Q: The target is an antibiotic biosynthesis monooxygenase from Hyphomicrobiales.

Target sequence: MAVTYLIKFNVLQDRRERFLALLEGVLDAMRSEPMFREAMLHQDPASDSRFMLYETWDNHDDVVNVQLHRPYRRAWHEALPALLAEDRDITIWQPLRADRAQPKA

Starting nanobody, numbered sequentially: EVQLVESGGGVVQPGGSLRLSCAASGFTFSKKFMYWYRQAAGIERELIAAISNNGFKYYVDSVKGRFTISRDNSENTMYLQMNSLRAEDTGLYYCATDRSNYDIGGVKYWGQGTLVTVSS

A model of the two together, with the target as the first chain:
């Protein structure tokens, strides 16, 4: 069953560049994962240190058993507590419908 | 300080049921993912069930359909309903939480465990 993780980050003001570099490295690597569907990273328009990421995977069990243990996530997991003003806010959802604009032919 | 206290363990016959509780304090329970781990003799602790802060649940295959994890955020308590118990379910059951939700490599906080024995 597909799942979406909605993740909110509150990054320390002087750690923003490092945070984005590490997160983008994880996002780049996870594109090749067979169970990965999509991700979209957002910045809060009212605060340049707040971000929202949603990511959708084919299977929650795969995320827990495989994805969270990937070596390419290690640097991210180790650094993250020192980059954040508070713990991540993660909630887990089941996607019901996804709509994208049709590309022009 | 983070405190997790398990209760509800005991001795039951195969096919029986038990309900475990984990009382939590020292953190904002409603924002944390919570976990049940099990440790059989001679084996490392293994994750058996998890519940997100908004109630999304995970189970390992060996307990799917038999165990139900739940939480009551108003009472800062997590539960594990264990049905159709088998001898291989015998072990010490721990509740746990991460410092950061789903931070597998990070620091975990553990309870002291509650013993479940399934024997004829």
């Amino acid at each position: 069953m597909a799942v979406t993780y909605l993740i909110k980050f509150n990054v320390l003001q002087d750690r923003r560049e490092r945070f984005l570099a590490l997160l983008e490295g994880v996002l780049d690597a996870m594109r090749s994962e067979p169970m990965f569907r999509e991700a979209m990273l957002h910045q809060d328009p009212a605060s340049d240190s707040r971000f929202m990421l949603y990511e959708t995977w084919d299977n929650h069990d795969d995320v827990v058993n495989v994805q969270l243990h990937r070596p390419y996530r290690r640097a991210w997991h180790e650094a993250l507590p020192a980059l954040l003003a508070e713990d991540r806010d993660i909630t887990i959802w089941q996607p019901l419908r996804a709509d994208r604009a049709q590309p022009k032919a | 300080e983070v405190q997790l206290v398990e209760s509800g363990g005991g001795v039951v016959q195969p096919g029986g049921s038990l309900r475990l509780s984990c009382a939590a304090s020292g953190f904002t329970f409603s924002k944390k993912f919570m976990y049940w781990y099990r440790q059989a003799a001679g084996i490392e602790r293994e994750l058996i069930a998890a519940i997100s802060n908004n109630g999304f649940k995970y189970y390992v295959d060996s307990v799917k359909g038999r165990f139900t994890i739940s939480r009551d955020n108003s009472e800062n308590t997590m539960y594990l309903q264990m049905n159709s118990l088998r001898a291989e379910d015998t072990g010490l059951y721990y509740c746990a939480t991460d410092r950061s939700n789903y931070d597998i490599g990070g620091v975990k906080y553990w309870g002291q465990g509650t013993l479940v024995t399934v024997s004829s």

A: The structures and binding effects that follow are all computed estimates, which only experiments could confirm.

Q: Could swapping the binder's asparagine 53 to phenylalanine and phenylalanine 56 to leucine, both in CDR2, boost affinity?

A: The starting design has no reliable pose, so the old contacts are unknown, but the pair is predicted to reduce binding. The variant can't be placed with confidence either, which leaves the drop unexplained. The start remains the incumbent, the best design so far.

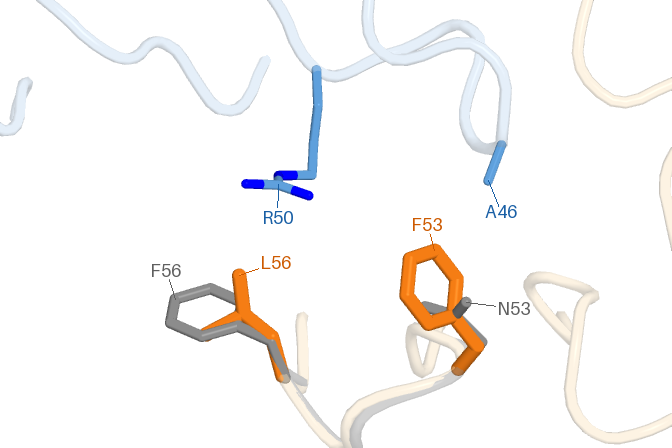
Asparagine 53 to phenylalanine and phenylalanine 56 to leucine near target Ala46 and Arg50, with the old binder laid onto the new pose, old side chains gray, new ones orange and target residues blue. In every panel, a dashed line is a polar contact in that particular model; the discussion ignores those that don't recur across predictions.

Q: Is binding lost with serine 52 to alanine and tyrosine 59 to phenylalanine, also in CDR2?

A: Yes, predicted binding declines. With no trustworthy pose before or after, there are no contacts to explain why, and neither swap is kept.

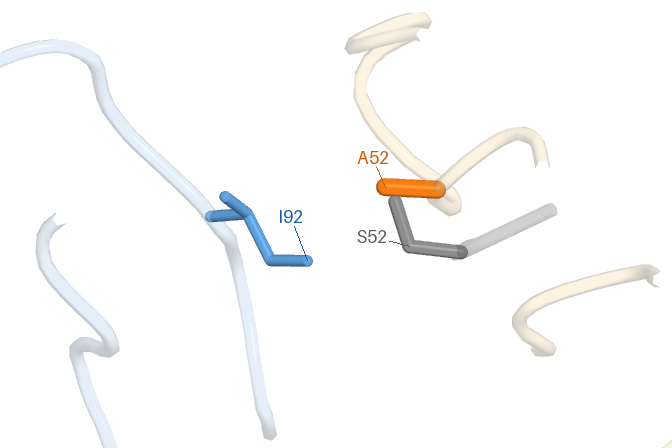
Serine 52 to alanine, beside target Ile92.

Q: Will the target be bound less tightly after tyrosine 102 to phenylalanine, in CDR3?

A: No, far more tightly, by prediction. The binder now takes a definite pose, with Phe102 against target Tyr5, His60, Val64, Leu68 and Ile90. Shedding the hydroxyl may help the ring settle into this largely hydrophobic patch, at least in this version of the binder. This design becomes the incumbent.

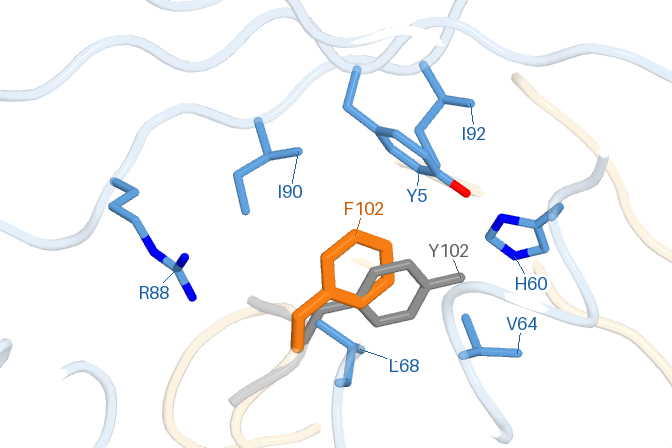
Tyrosine 102 to phenylalanine, among target Tyr5, His60, Val64, Leu68 and Ile90.

Q: Ser100 in CDR3 hydrogen-bonds to target Asp87. Where does serine 100 to glycine land relative to the incumbent?

A: Far below it in predicted binding. Gly100 makes no lasting contact with the target. Losing the hydroxyl's bond is the likely cost, and glycine may also loosen the loop.

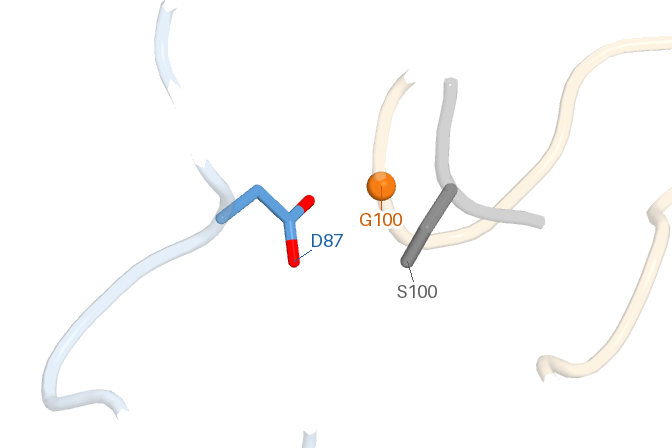
Serine 100 to glycine, beside target Asp87.

Q: Ile104 in CDR3 rests on target Leu68 and His69. Is isoleucine 104 to phenylalanine worth it?

A: Probably not; binding is predicted to fall. Phe104 keeps both contacts and reaches target Val64, while binder Lys32 gains a salt bridge to target Asp87. But binder Phe102 loses its own hold on Val64, so the larger side chain may be crowding its neighbor.

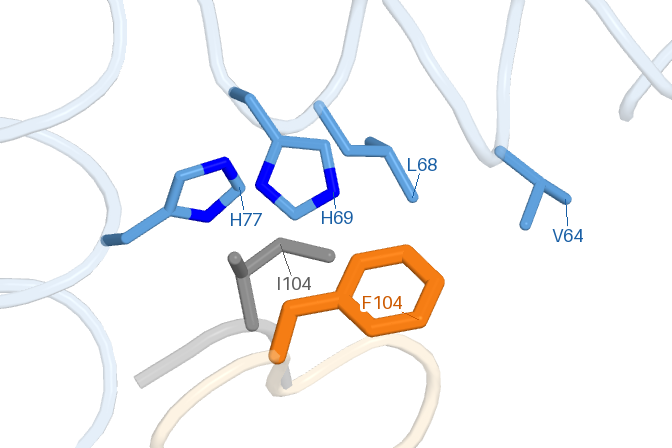
Isoleucine 104 to phenylalanine, with target Val64, Leu68, His69 and His77.

Q: Gly105 in CDR3 has no stable contact with the target. Does glycine 105 to valine improve binding, or is it a liability?

A: It improves predicted binding. Val105 lies against His77 and Glu78 on a target helix, probably burying surface that glycine leaves open. The new incumbent carries both Phe102 and Val105.

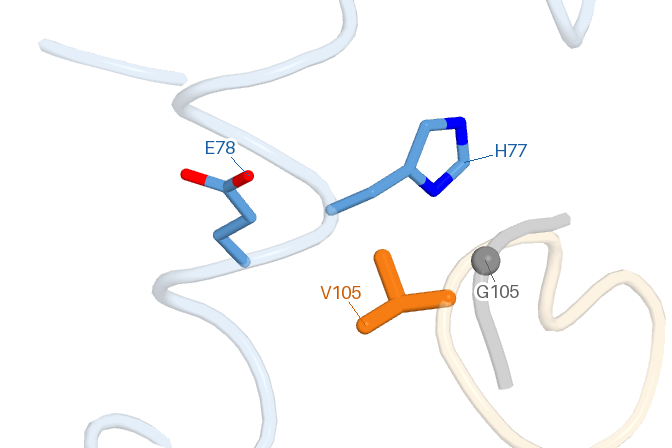
Glycine 105 to valine, beside target His77 and Glu78.

Q: Val107 in CDR3 also lacks a steady partner on the target. Could valine 107 to lysine boost affinity?

A: No, it is expected to reduce binding. Lys107 finds no partner either, but contacts shift elsewhere. Binder Lys32 and Asn101 gain polar links to the target loop holding Asp87 and Arg88, while Phe102 loses target Val64 and Ile104 loses target His69 and His77. The lost packing may outweigh the added bonds.

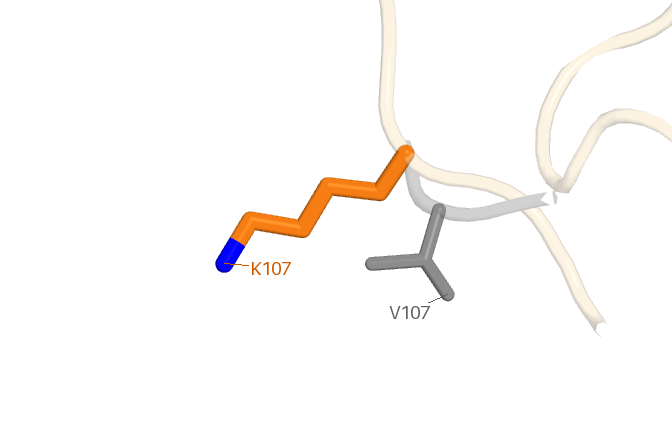
Valine 107 to lysine, with no target residue near enough to draw.

Q: Tyr58 in CDR2 touches target His60 and Asp61, hydrogen-bonding to the latter, and binder Ile104 now meets target Leu68, His69 and His77. Is binding lost with tyrosine 58 to phenylalanine plus isoleucine 104 to phenylalanine?

A: Yes, computed binding declines sharply. Phe58 keeps only His60, having no hydroxyl to offer Asp61. Phe104 sits on target Val64 and Leu68, and binder Val105 comes off target His77 and Glu78. Both the missing bond and the disturbed packing could contribute.

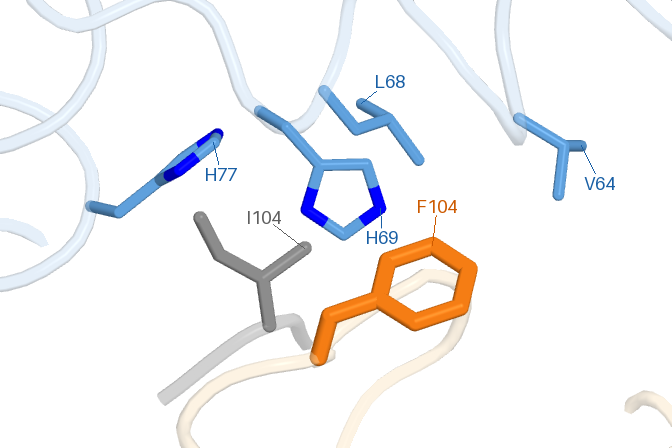
Isoleucine 104 to phenylalanine in this pair, with target Val64, Leu68, His69 and His77.

Q: Lys57 in CDR2 makes no consistent target contact. Will the target be bound less tightly after lysine 57 to proline?

A: Yes, much less tightly, the prediction says. Pro57 doesn't engage the target either. Binder Lys32 gains a salt bridge to target Asp87 and binder Asn101 meets target Ile90, so the contacts don't explain the loss. Proline may strain the backbone between binder Phe56 and Tyr58.

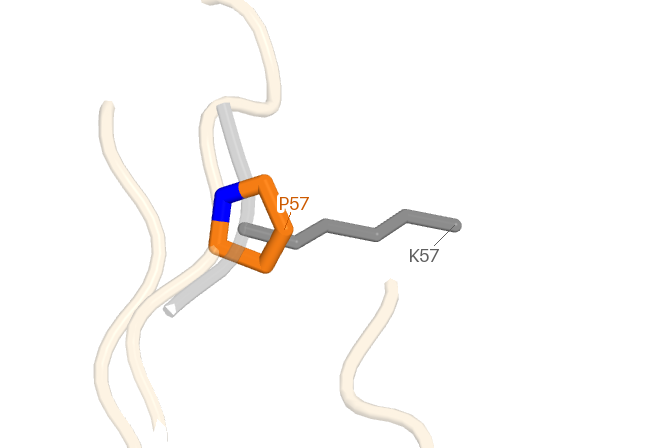
Lysine 57 to proline, with no target residue close enough to show.

Q: Arg99 in CDR3 only grazes target Pro81 and Asp87, while Ile104 leans on target Leu68, His69 and His77. Where does a design with arginine 99 to lysine and isoleucine 104 to phenylalanine land?

A: Far below the incumbent, as modelled. Lys99 just brushes Asp87, and Phe104 keeps all three partners, but binder Phe102 loses target Val64 and binder Val105 loses target His77. The ring may again be unsettling its neighbors, though the lysine could share the blame.

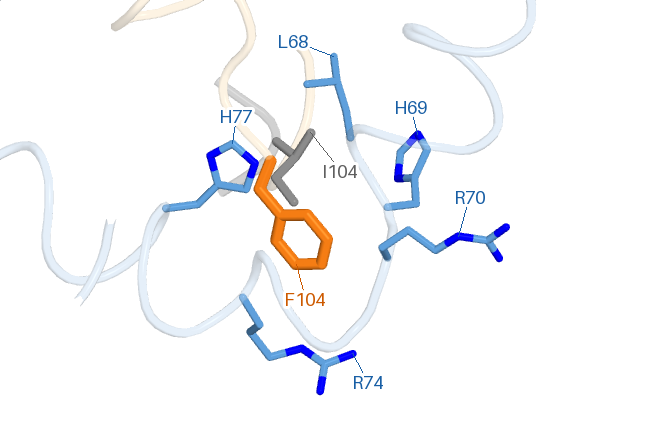
Isoleucine 104 to phenylalanine, with target Leu68, His69, Arg70, Arg74 and His77.

Q: Given that light touch on target Pro81 and Asp87, is arginine 99 to tryptophan worth making alone?

A: Probably not; a large fall in binding is predicted. Trp99 rests against Pro81 and no longer reaches Asp87, which hardly accounts for so big a change. Arginine may support the shape of CDR3 or suit the nearby negative charge in ways a bulky ring cannot.

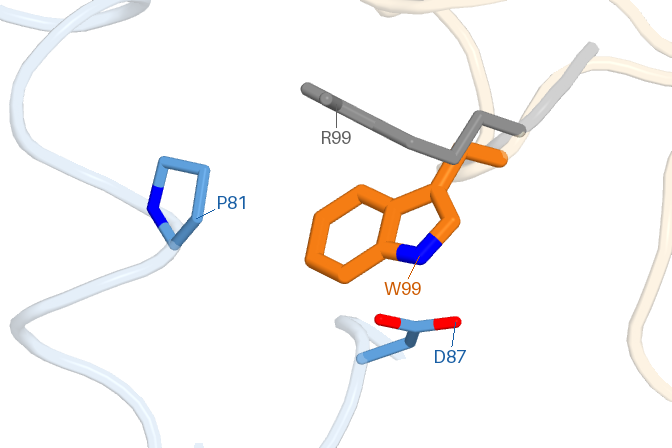
Arginine 99 to tryptophan, near target Pro81 and Asp87.

Q: Back to Ile104 and its target partners Leu68, His69 and His77. Does isoleucine 104 to serine improve binding, or is it a liability?

A: It's a serious predicted liability. Ser104 touches Leu68 and hydrogen-bonds to its backbone, but gives up both histidines. One polar bond apparently can't replace isoleucine's nonpolar bulk.

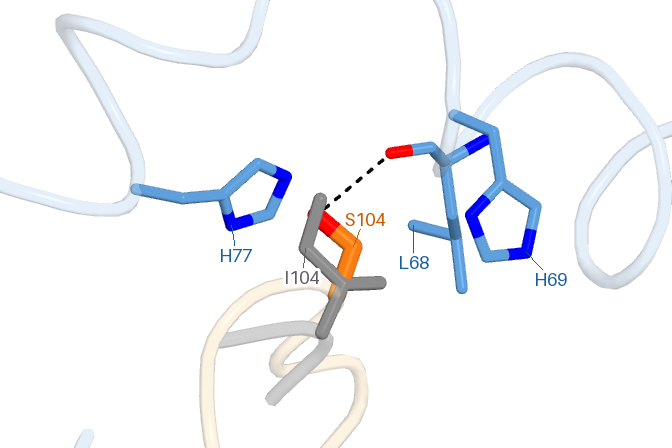
Isoleucine 104 to serine, with target Leu68, His69 and His77.

Q: Asn54 in CDR2 sits against target Thr91 and hydrogen-bonds to the backbone of target Ile92. Could asparagine 54 to valine strengthen binding?

A: No, it is expected to weaken binding greatly, and the binder no longer has a dependable pose. Valine's side chain can't form hydrogen bonds, which suggests that the asparagine helps anchor CDR2 to this target strand.

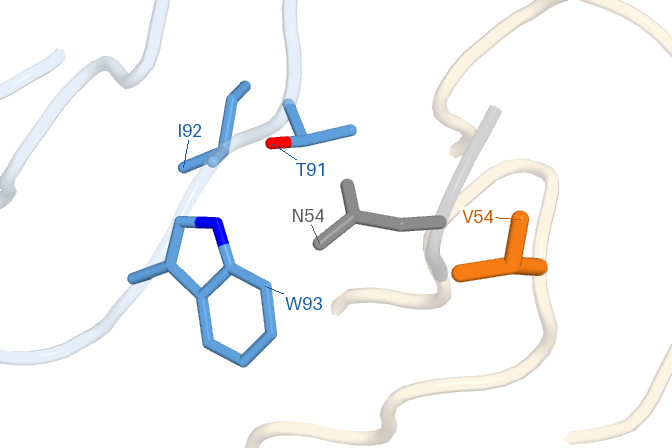
Asparagine 54 to valine, by target Thr91, Ile92 and Trp93.

Q: With Asn54 on that strand and Ile104 on target Leu68, His69 and His77, is binding lost with asparagine 54 to leucine plus isoleucine 104 to leucine?

A: Yes, predicted binding drops steeply, and the pose is too uncertain to read contacts from. That fits a need for the amide at binder position 54, though the effect of Leu104 can't be separated out.

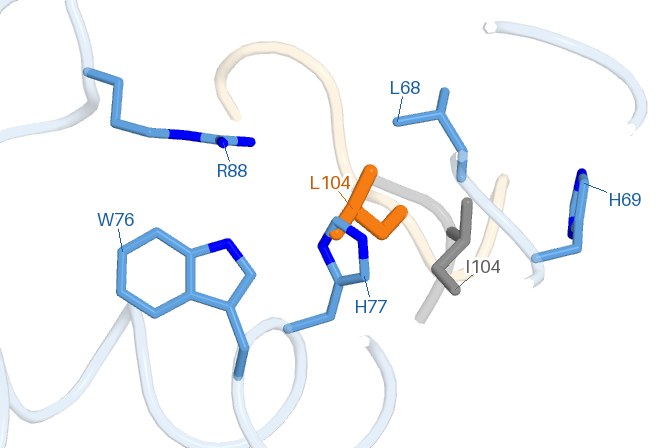
Isoleucine 104 to leucine, with the variant laid onto the incumbent's pose near target Leu68, His69, Trp76, His77 and Arg88.

Q: Returning to Ser100 and its hydrogen bond to target Asp87, will the target be held less tightly after serine 100 to threonine?

A: Yes, less tightly in the model. Thr100 only skims target Asp87 and Arg88, and binder Val105 loses target His77 and Glu78. The hydroxyl is still there, but the added methyl may turn it away and shift the loop.

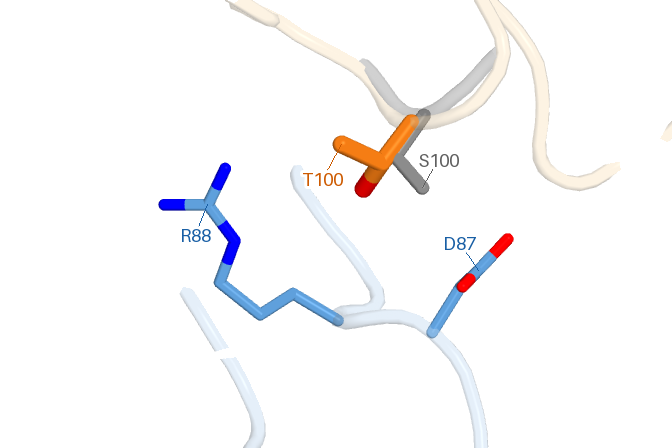
Serine 100 to threonine, beside target Asp87 and Arg88.

Q: Binder Tyr58 contacts target His60 and Asp61, with a hydrogen bond to Asp61, and Phe102 contacts target Tyr5, His60, Val64, Leu68 and Ile90. Where does tyrosine 58 to histidine with phenylalanine 102 to tyrosine land?

A: Above the incumbent in predicted binding, so both swaps carry forward. His58 still touches His60 and bonds to Asp61, while Tyr102 keeps Tyr5, Val64 and Leu68. These contacts don't explain the gain. Since Tyr102 fares much worse than phenylalanine in the starting binder, His58 or Val105 may change what fits there, but neither swap is tested alone on this background.

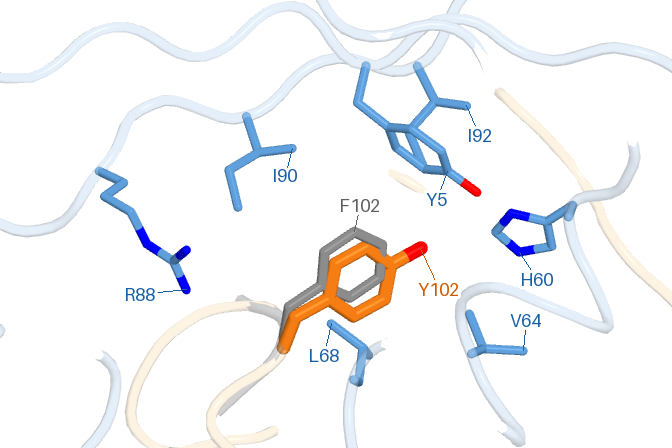
Phenylalanine 102 to tyrosine, among target Tyr5, His60, Val64, Leu68 and Ile90.

Q: Asn54 still holds target Thr91 and Ile92, and Asn101 in CDR3 hydrogen-bonds through its backbone to target Arg88. Is asparagine 54 to leucine with asparagine 101 to tryptophan worth it?

A: Probably not; binding is predicted to fall a long way, and no reliable pose emerges. Losing Asn54 could be enough, as the valine swap suggests, so this says little about Trp101 itself.

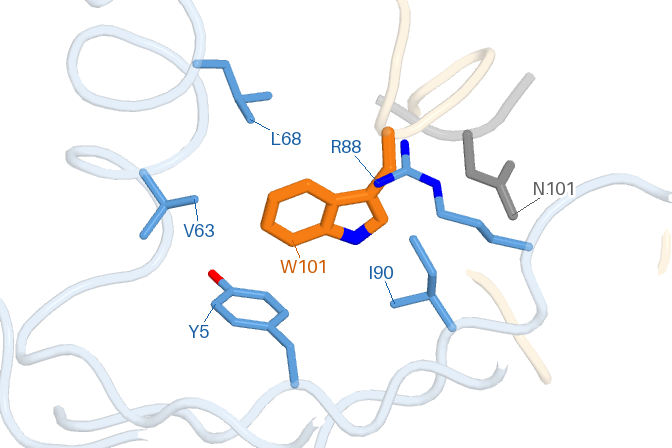
Asparagine 101 to tryptophan, with target Tyr5, Val63, Leu68, Arg88 and Ile90.

Q: Binder Lys57 has no regular target contact in this incumbent either. Does lysine 57 to proline help here, or is it a liability?

A: It's again a major predicted liability. Pro57 brushes target His60, and binder His58, Lys64 and Tyr102 gain contacts with target Val64, Asp61 and His60 respectively, the lysine through a salt bridge. However, binder Ser100 loses its bond to target Asp87, and Tyr102 leaves target Tyr5. A distorted CDR2 backbone would fit both proline results.

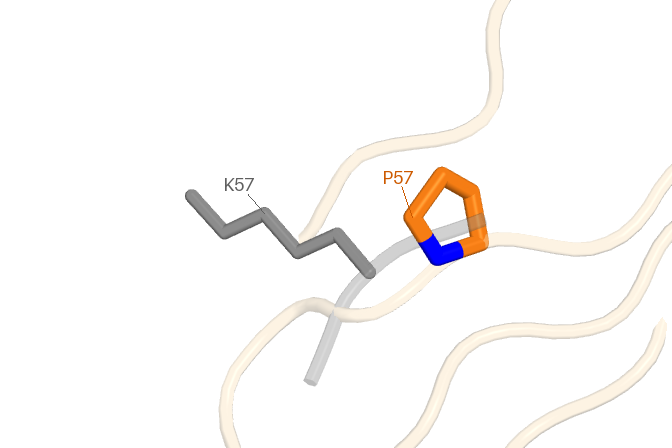
Lysine 57 to proline, with no target residue within drawing range.

Q: Which design comes out best overall?

A: The one that differs from the start by tyrosine 58 to histidine and glycine 105 to valine, with position 102 back at tyrosine. It is predicted to bind far better than the start, and its interface is modelled with confidence.

Its sequence: EVQLVESGGGVVQPGGSLRLSCAASGFTFSKKFMYWYRQAAGIERELIAAISNNGFKHYVDSVKGRFTISRDNSENTMYLQMNSLRAEDTGLYYCATDRSNYDIVGVKYWGQGTLVTVSS

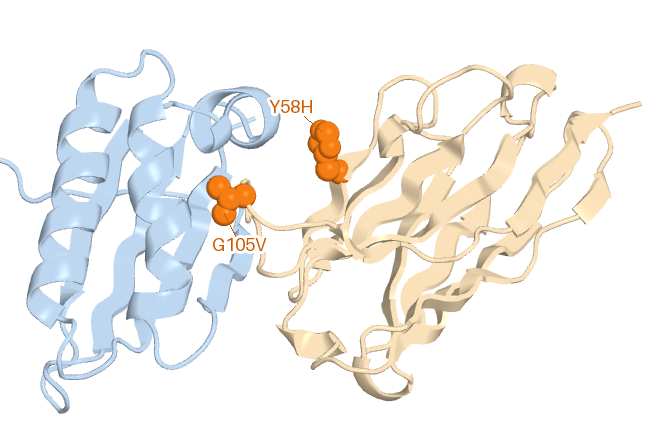
The whole final complex, with the target pale blue, the binder pale orange and the side chains that differ from the start as orange spheres.

Q: What does this target want from a binder?

A: The predictions favor packing against its helices and strands, held in place by a few hydrogen bonds. Along the strand, they favor binder Asn54 bonded to the backbone of target Ile92, with binder Asn53 bonded to that of target Ile90. Binder Phe33, Ser52 and Phe56 also gather around Ile92, though of these five residues only Asn54 is swapped alone. At binder position 100, the preference is for serine, whose small side chain bonds to target Asp87.

On the helical side, they favor a ring at binder position 58 that can hydrogen-bond to target Asp61, and an aromatic at 102 against target Tyr5, Val64 and Leu68, with the choice of phenylalanine or tyrosine apparently depending on the rest of the binder. Branched aliphatic side chains do best next along CDR3: Ile104 on target Leu68, His69 and His77, and Val105 on target His77 and Glu78.

In the binder, the predictions argue against hydrophobic replacements at 54, proline at 57, tryptophan at 99, glycine or threonine at 100, phenylalanine or serine at 104, and lysine at 107. Positions 57, 99 and 107 hardly meet the target, yet changing them can still cost predicted binding.